A glutamate on a helix of the target, a four-helix bundle copper-binding protein from Acinetobacter, sits at the centre of our site, hydrogen-bonded to the backbone of a nanobody loop.

Target sequence: MNQLPHLSSVQQSSLSIQACLECIVACQRCADACLHEEHVQMMRTCIQRCLDCVETCKLCVAFEVRNSELHHLAMDLCAKACELCAEECGQHEDEHCQNCARACRACAEACQIEG

Starting nanobody: QVQLVESGGGLVQPGGSLRLSCAASGFNFDYYSMNWVRQPPGKGLEWVSGIGLVGFLTTYADSVEGRFTIIRDNDKKMVYLQMTSLKTEDTAVYYCAKDNEGFGSRDFKDRPFESEGQGTQVTVSS

Every structure and binding change here is a computational prediction, not an observation. Numbering runs sequentially along each chain, without an antibody scheme.

That glutamate is the target's E22, and the loop is the binder's CDR2, from L53 through L57. The binder's CDR1 meets target R29, E95, H96, N99 and R102. Each round mutates the template, our best design so far.

Problem: Is D30->E/F56->L deleterious to binding?

Solution: Yes, it is predicted to be. In the template, binder D30 makes a backbone hydrogen bond to target R29, while F56 rests against target V10, Q18, L21 and E22. The mutant cannot be placed reliably, and we cannot separate the two mutations' effects.

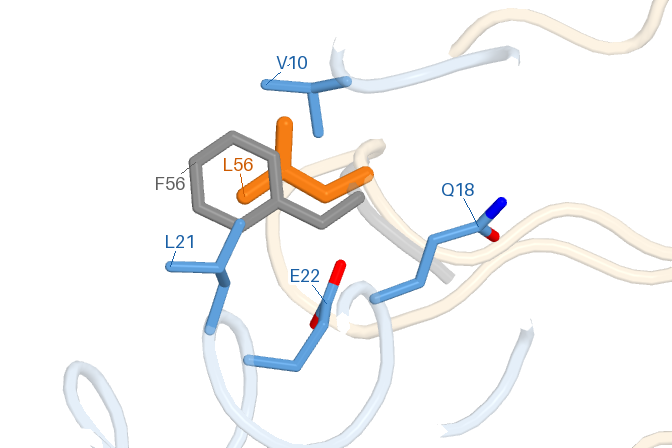
F56->L beside target V10, Q18, L21 and E22, with the old side chain gray, the new one orange and target residues blue. Dashes in these pictures mark polar contacts in a single prediction; the text follows the consensus of the predictions, so the two can differ.

Problem: So if I introduce F56->I alone, does binding go down?

Solution: Yes, predicted binding drops. The mutant's position is uncertain, but isoleucine probably cannot cover the patch around target V10 and L21 as a broad aromatic ring does.

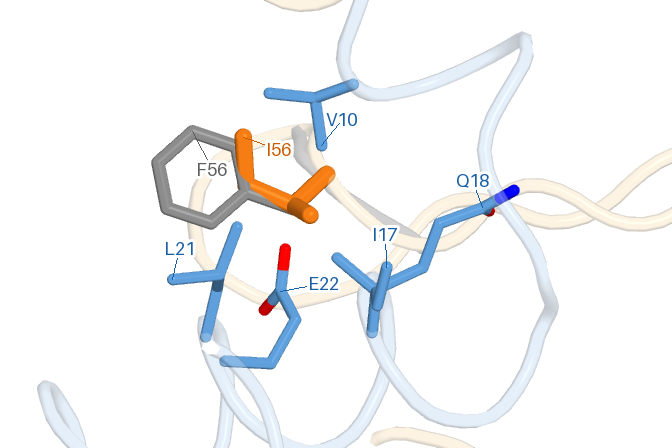
F56->I laid onto the template's pose, with target V10, I17, Q18, L21 and E22.

Problem: Does L57->I render the binder less effective?

Solution: Yes, less effective in the model. Binder L57 lies against target Q18, A19 and E22, whereas its isomer finds no dependable fit. Branching nearer the backbone may suit this helical surface poorly.

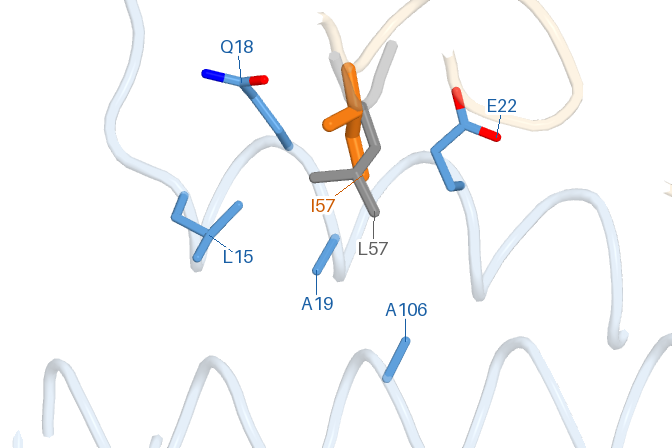
L57->I with target L15, Q18, A19, E22 and A106.

Problem: Consider V54->H/L57->N. Does it raise, lower or preserve binding?

Solution: It lowers predicted binding sharply. Binder V54 normally touches target E22 and V25, and no trustworthy complex emerges after the change. Histidine might crowd that spot, or asparagine might forfeit leucine's nonpolar contact.

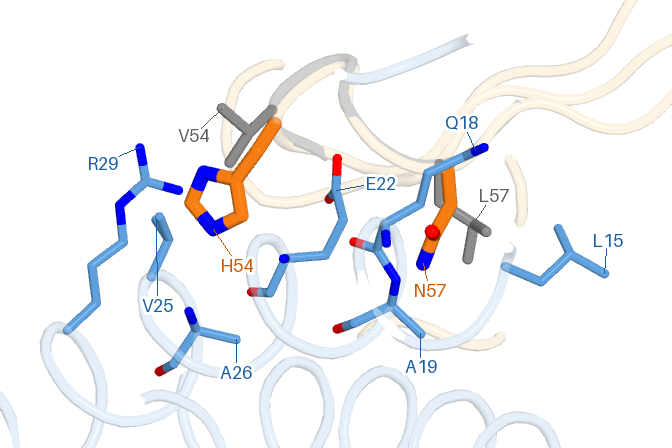
V54->H/L57->N laid onto the template's pose, with target residues including Q18, A19, E22 and V25.

Problem: Is R106->H, in the binder's CDR3, deleterious?

Solution: No, it is computed to be neutral. Arginine and histidine alike only graze target E109, so there seems little to gain or lose. We keep R106.

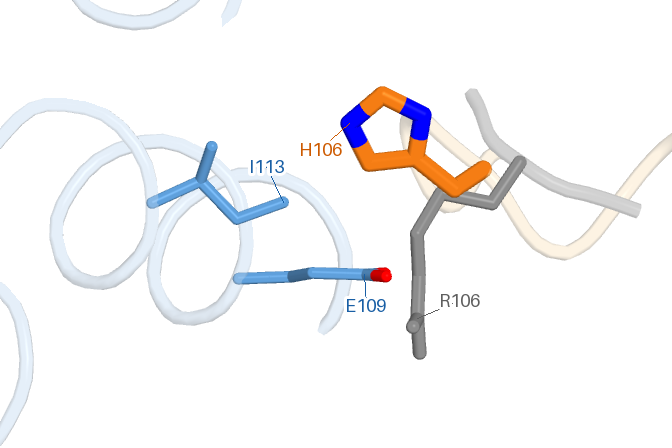
R106->H with target E109 and I113.

Problem: If I introduce F56->H, does binding go down?

Solution: Yes, it is expected to drop, and the binder's placement becomes uncertain. Histidine keeps a ring, but a smaller, more polar one, presumably a poorer partner for target V10 and L21.

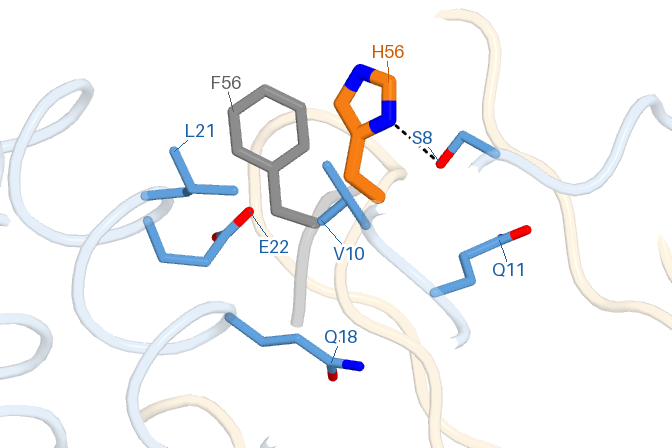
F56->H with target S8, V10, Q11, Q18, L21 and E22.

Problem: Does D30->N/L57->T make the binder less effective?

Solution: Yes, far less effective by prediction, with no reliable arrangement to inspect. Asparagine could in principle keep the backbone bond to target R29, so the short, polar threonine facing target A19 is a plausible but unproven cause.

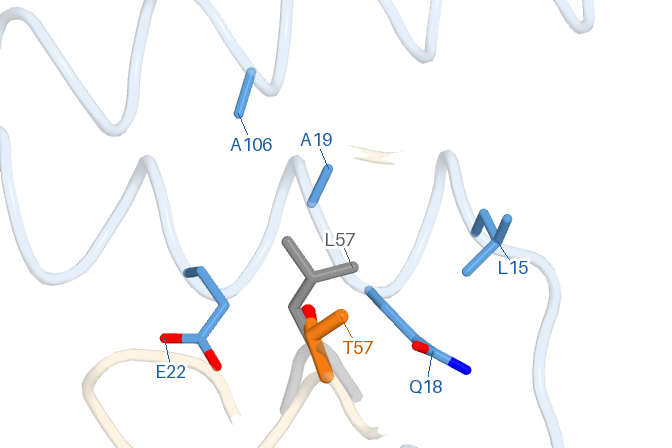
L57->T with target L15, Q18, A19, E22 and A106.

Problem: Consider F56->K. Does binding rise, fall or hold?

Solution: Modelled binding falls steeply, and the binder has no clear seat. Lysine removes the ring and would bring a charge beside target V10 and L21, where shedding water is probably costly.

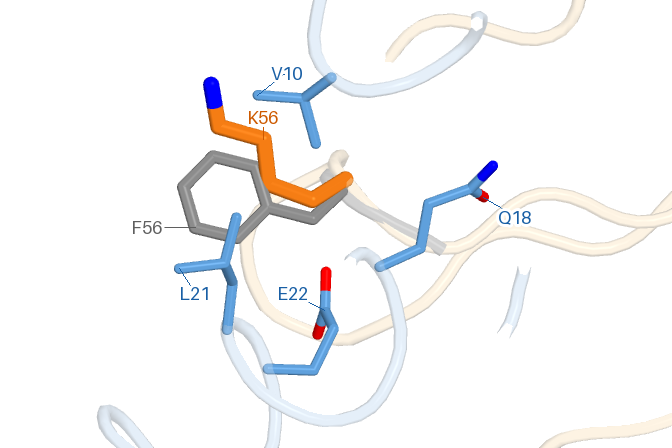
F56->K laid onto the template's pose, with target V10, Q18, L21 and E22.

Problem: Is R106->K deleterious to binding?

Solution: No, the prediction is neutral. Lysine preserves both the positive charge and the glancing contact with target E109, again suggesting a peripheral position. The template stays unchanged.

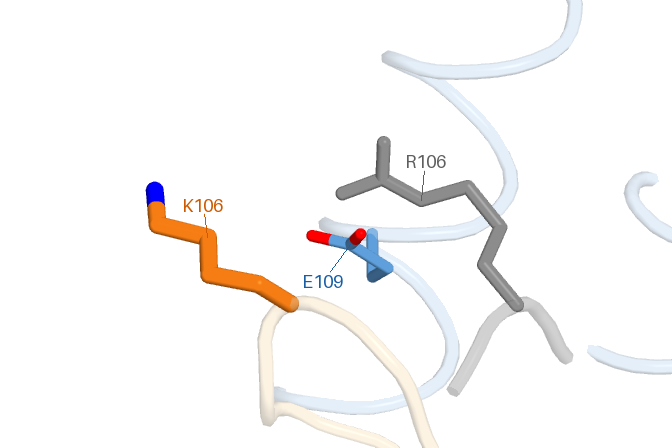
R106->K near target E109, with the template laid onto the mutant's pose.

Problem: So if I introduce Y31->F/F56->K, does binding go down?

Solution: Yes, predicted binding drops a long way. Binder Y31 lies against target E95, H96 and N99, but the mutant's contacts cannot be trusted. Since F56->K alone is already very damaging, we learn little about the tyrosine's hydroxyl.

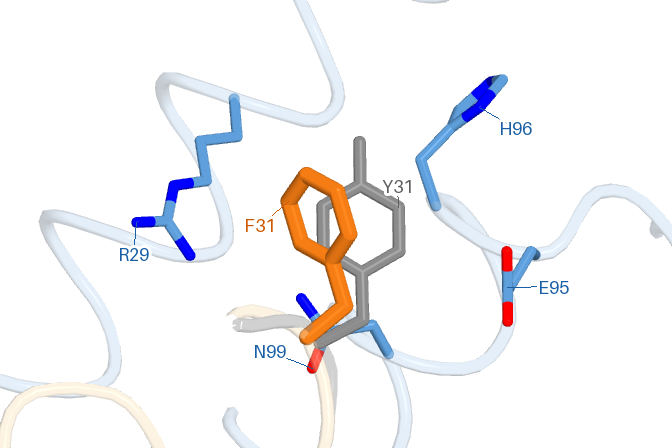
Y31->F laid onto the template's pose, with target R29, E95, H96 and N99.

Problem: Does L57->V render the binder less effective?

Solution: Yes, according to the model, which cannot settle on a placement. Valine is shorter than leucine and branches early, like isoleucine. Being nonpolar is apparently not enough beside target Q18 and E22.

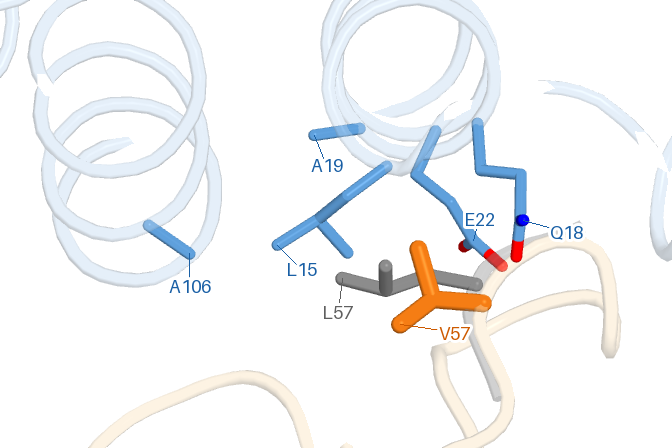
L57->V with target L15, Q18, A19, E22 and A106.

Problem: Consider Y31->K/L53->K. Does it raise, lower or preserve binding?

Solution: It greatly lowers computed binding and leaves no credible complex. Lysines might seem to complement target E95 and E22. However, binder Y31 supplies a flat packing surface and L53 bonds to E22 through its backbone, and neither job obviously calls for a charge.

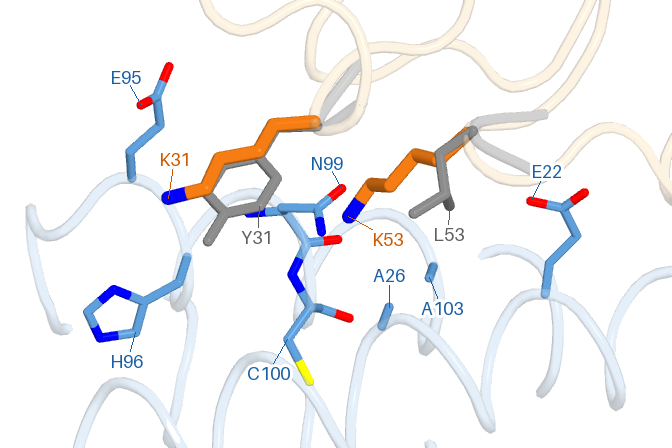
Y31->K/L53->K laid onto the template's pose, with target residues including E22, E95, H96 and N99.

Problem: Is D30->Y/G102->E deleterious?

Solution: Yes, severely so in the prediction. Binder D30 meets target R29, while G102 in CDR3 just brushes target R102. Added bulk or lost glycine flexibility could be responsible, but the mutant's structure is too uncertain to tell.

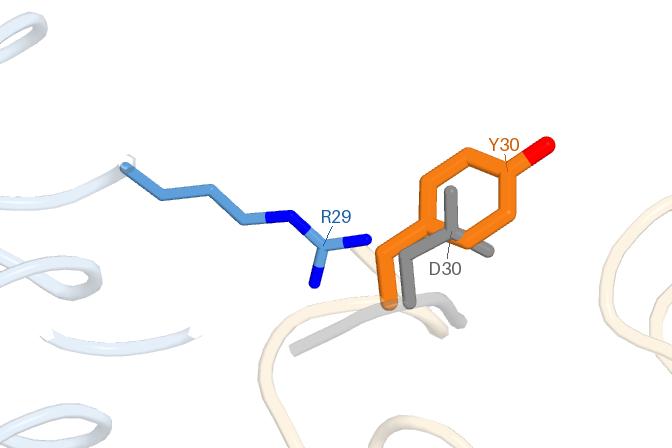
D30->Y with target R29.

Problem: If I introduce F103->Y, does binding go down?

Solution: No, predicted binding goes up. The CDR3 phenylalanine only skims target R102 and A106. Tyrosine hydrogen-bonds to target E22 and settles against E22, R102, A103 and A106, so its hydroxyl probably anchors the ring. Y103 joins the template.

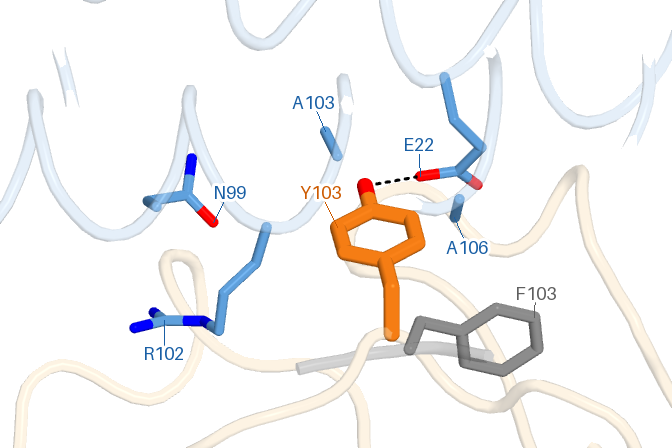
F103->Y with target E22, N99, R102, A103 and A106.

Problem: Does Y31->L make this new template less effective?

Solution: Yes, it is predicted to be much less effective. Binder Y31 now spans target R29, E95, H96 and N99. Leucine yields no convincing fit, perhaps because this polar surface needs tyrosine's reach and flat face.

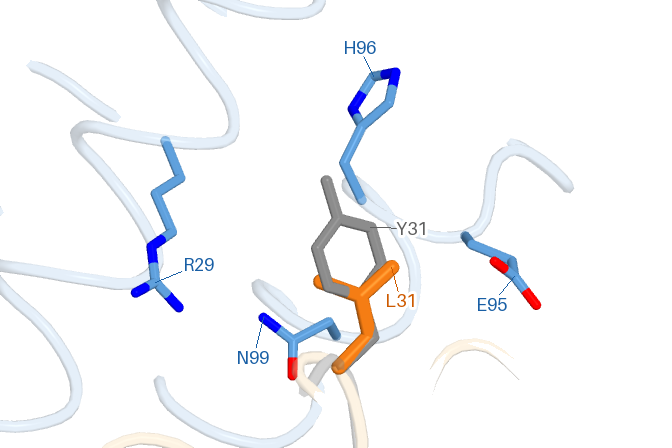
Y31->L with target R29, E95, H96 and N99.

Problem: Consider L53->T/V54->A. Does binding rise, fall or hold?

Solution: Modelled binding rises greatly. Both positions keep their backbone bonds to target E22, and alanine still touches V25 while giving up valine's packing against E22. Those contacts do not explain so large a gain, though smaller side chains may let the loop seat more comfortably. Neither mutation earns separate credit, and both enter the template.

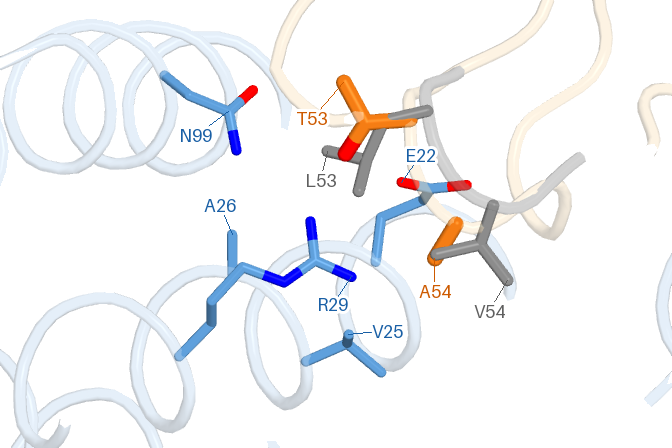
L53->T/V54->A with target E22, V25, A26, R29 and N99.

Problem: Is D30->E/L57->V deleterious to binding?

Solution: Yes, predicted binding weakens. The backbone bonds to target R29 and E22 survive, valine adds contact with A19, and binder N28 gains a hydrogen bond to target E95. However, binder T58 loses its backbone bond to target Q18, and binder I71 leaves target L4. Those losses may outweigh the gains, and we keep neither mutation.

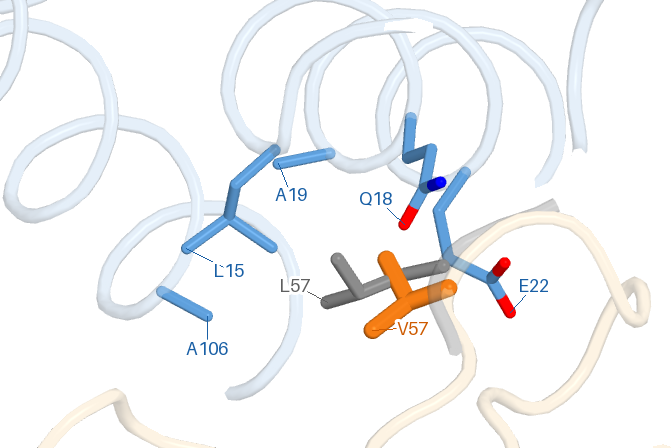
L57->V with target L15, Q18, A19, E22 and A106.

The best design overall carries L53->T/V54->A/F103->Y. It is predicted to bind far better than the starting nanobody, and its interface is modelled with confidence.

Final sequence: QVQLVESGGGLVQPGGSLRLSCAASGFNFDYYSMNWVRQPPGKGLEWVSGIGTAGFLTTYADSVEGRFTIIRDNDKKMVYLQMTSLKTEDTAVYYCAKDNEGYGSRDFKDRPFESEGQGTQVTVSS

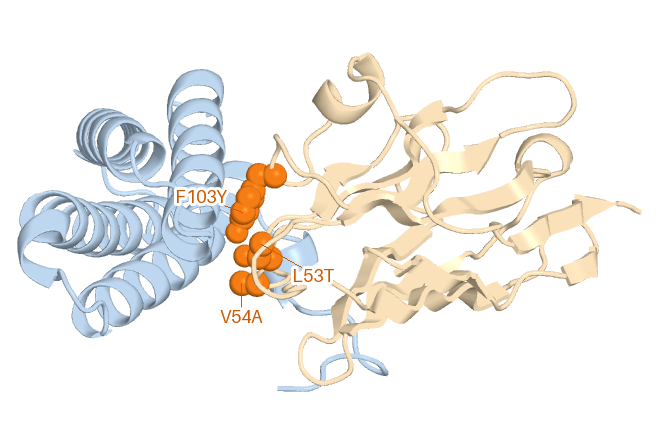
The final complex, target pale blue and binder pale orange, with the side chains changed by L53->T/V54->A/F103->Y as orange spheres.

So what does this target want? The predictions favor surrounding its E22 with hydrogen bonds, from the binder's backbone at 53 through 57 and from a tyrosine at 103. Within CDR2, they favor the small pair T53 and A54, phenylalanine at 56 against target V10, L21 and V25, and leucine at 57 against Q18 and E22. In CDR1, tyrosines at 31 and 32 cover the region around target E95, while binder position 106 tolerates histidine or lysine.

The predictions argue against aliphatic, polar or charged replacements at 56, early-branching side chains at 57, and leucine at 31. Polar residues at 57, lysine at 31 or 53, histidine at 54, and changes at 30 or 102 also warrant caution, although each appears only alongside another mutation.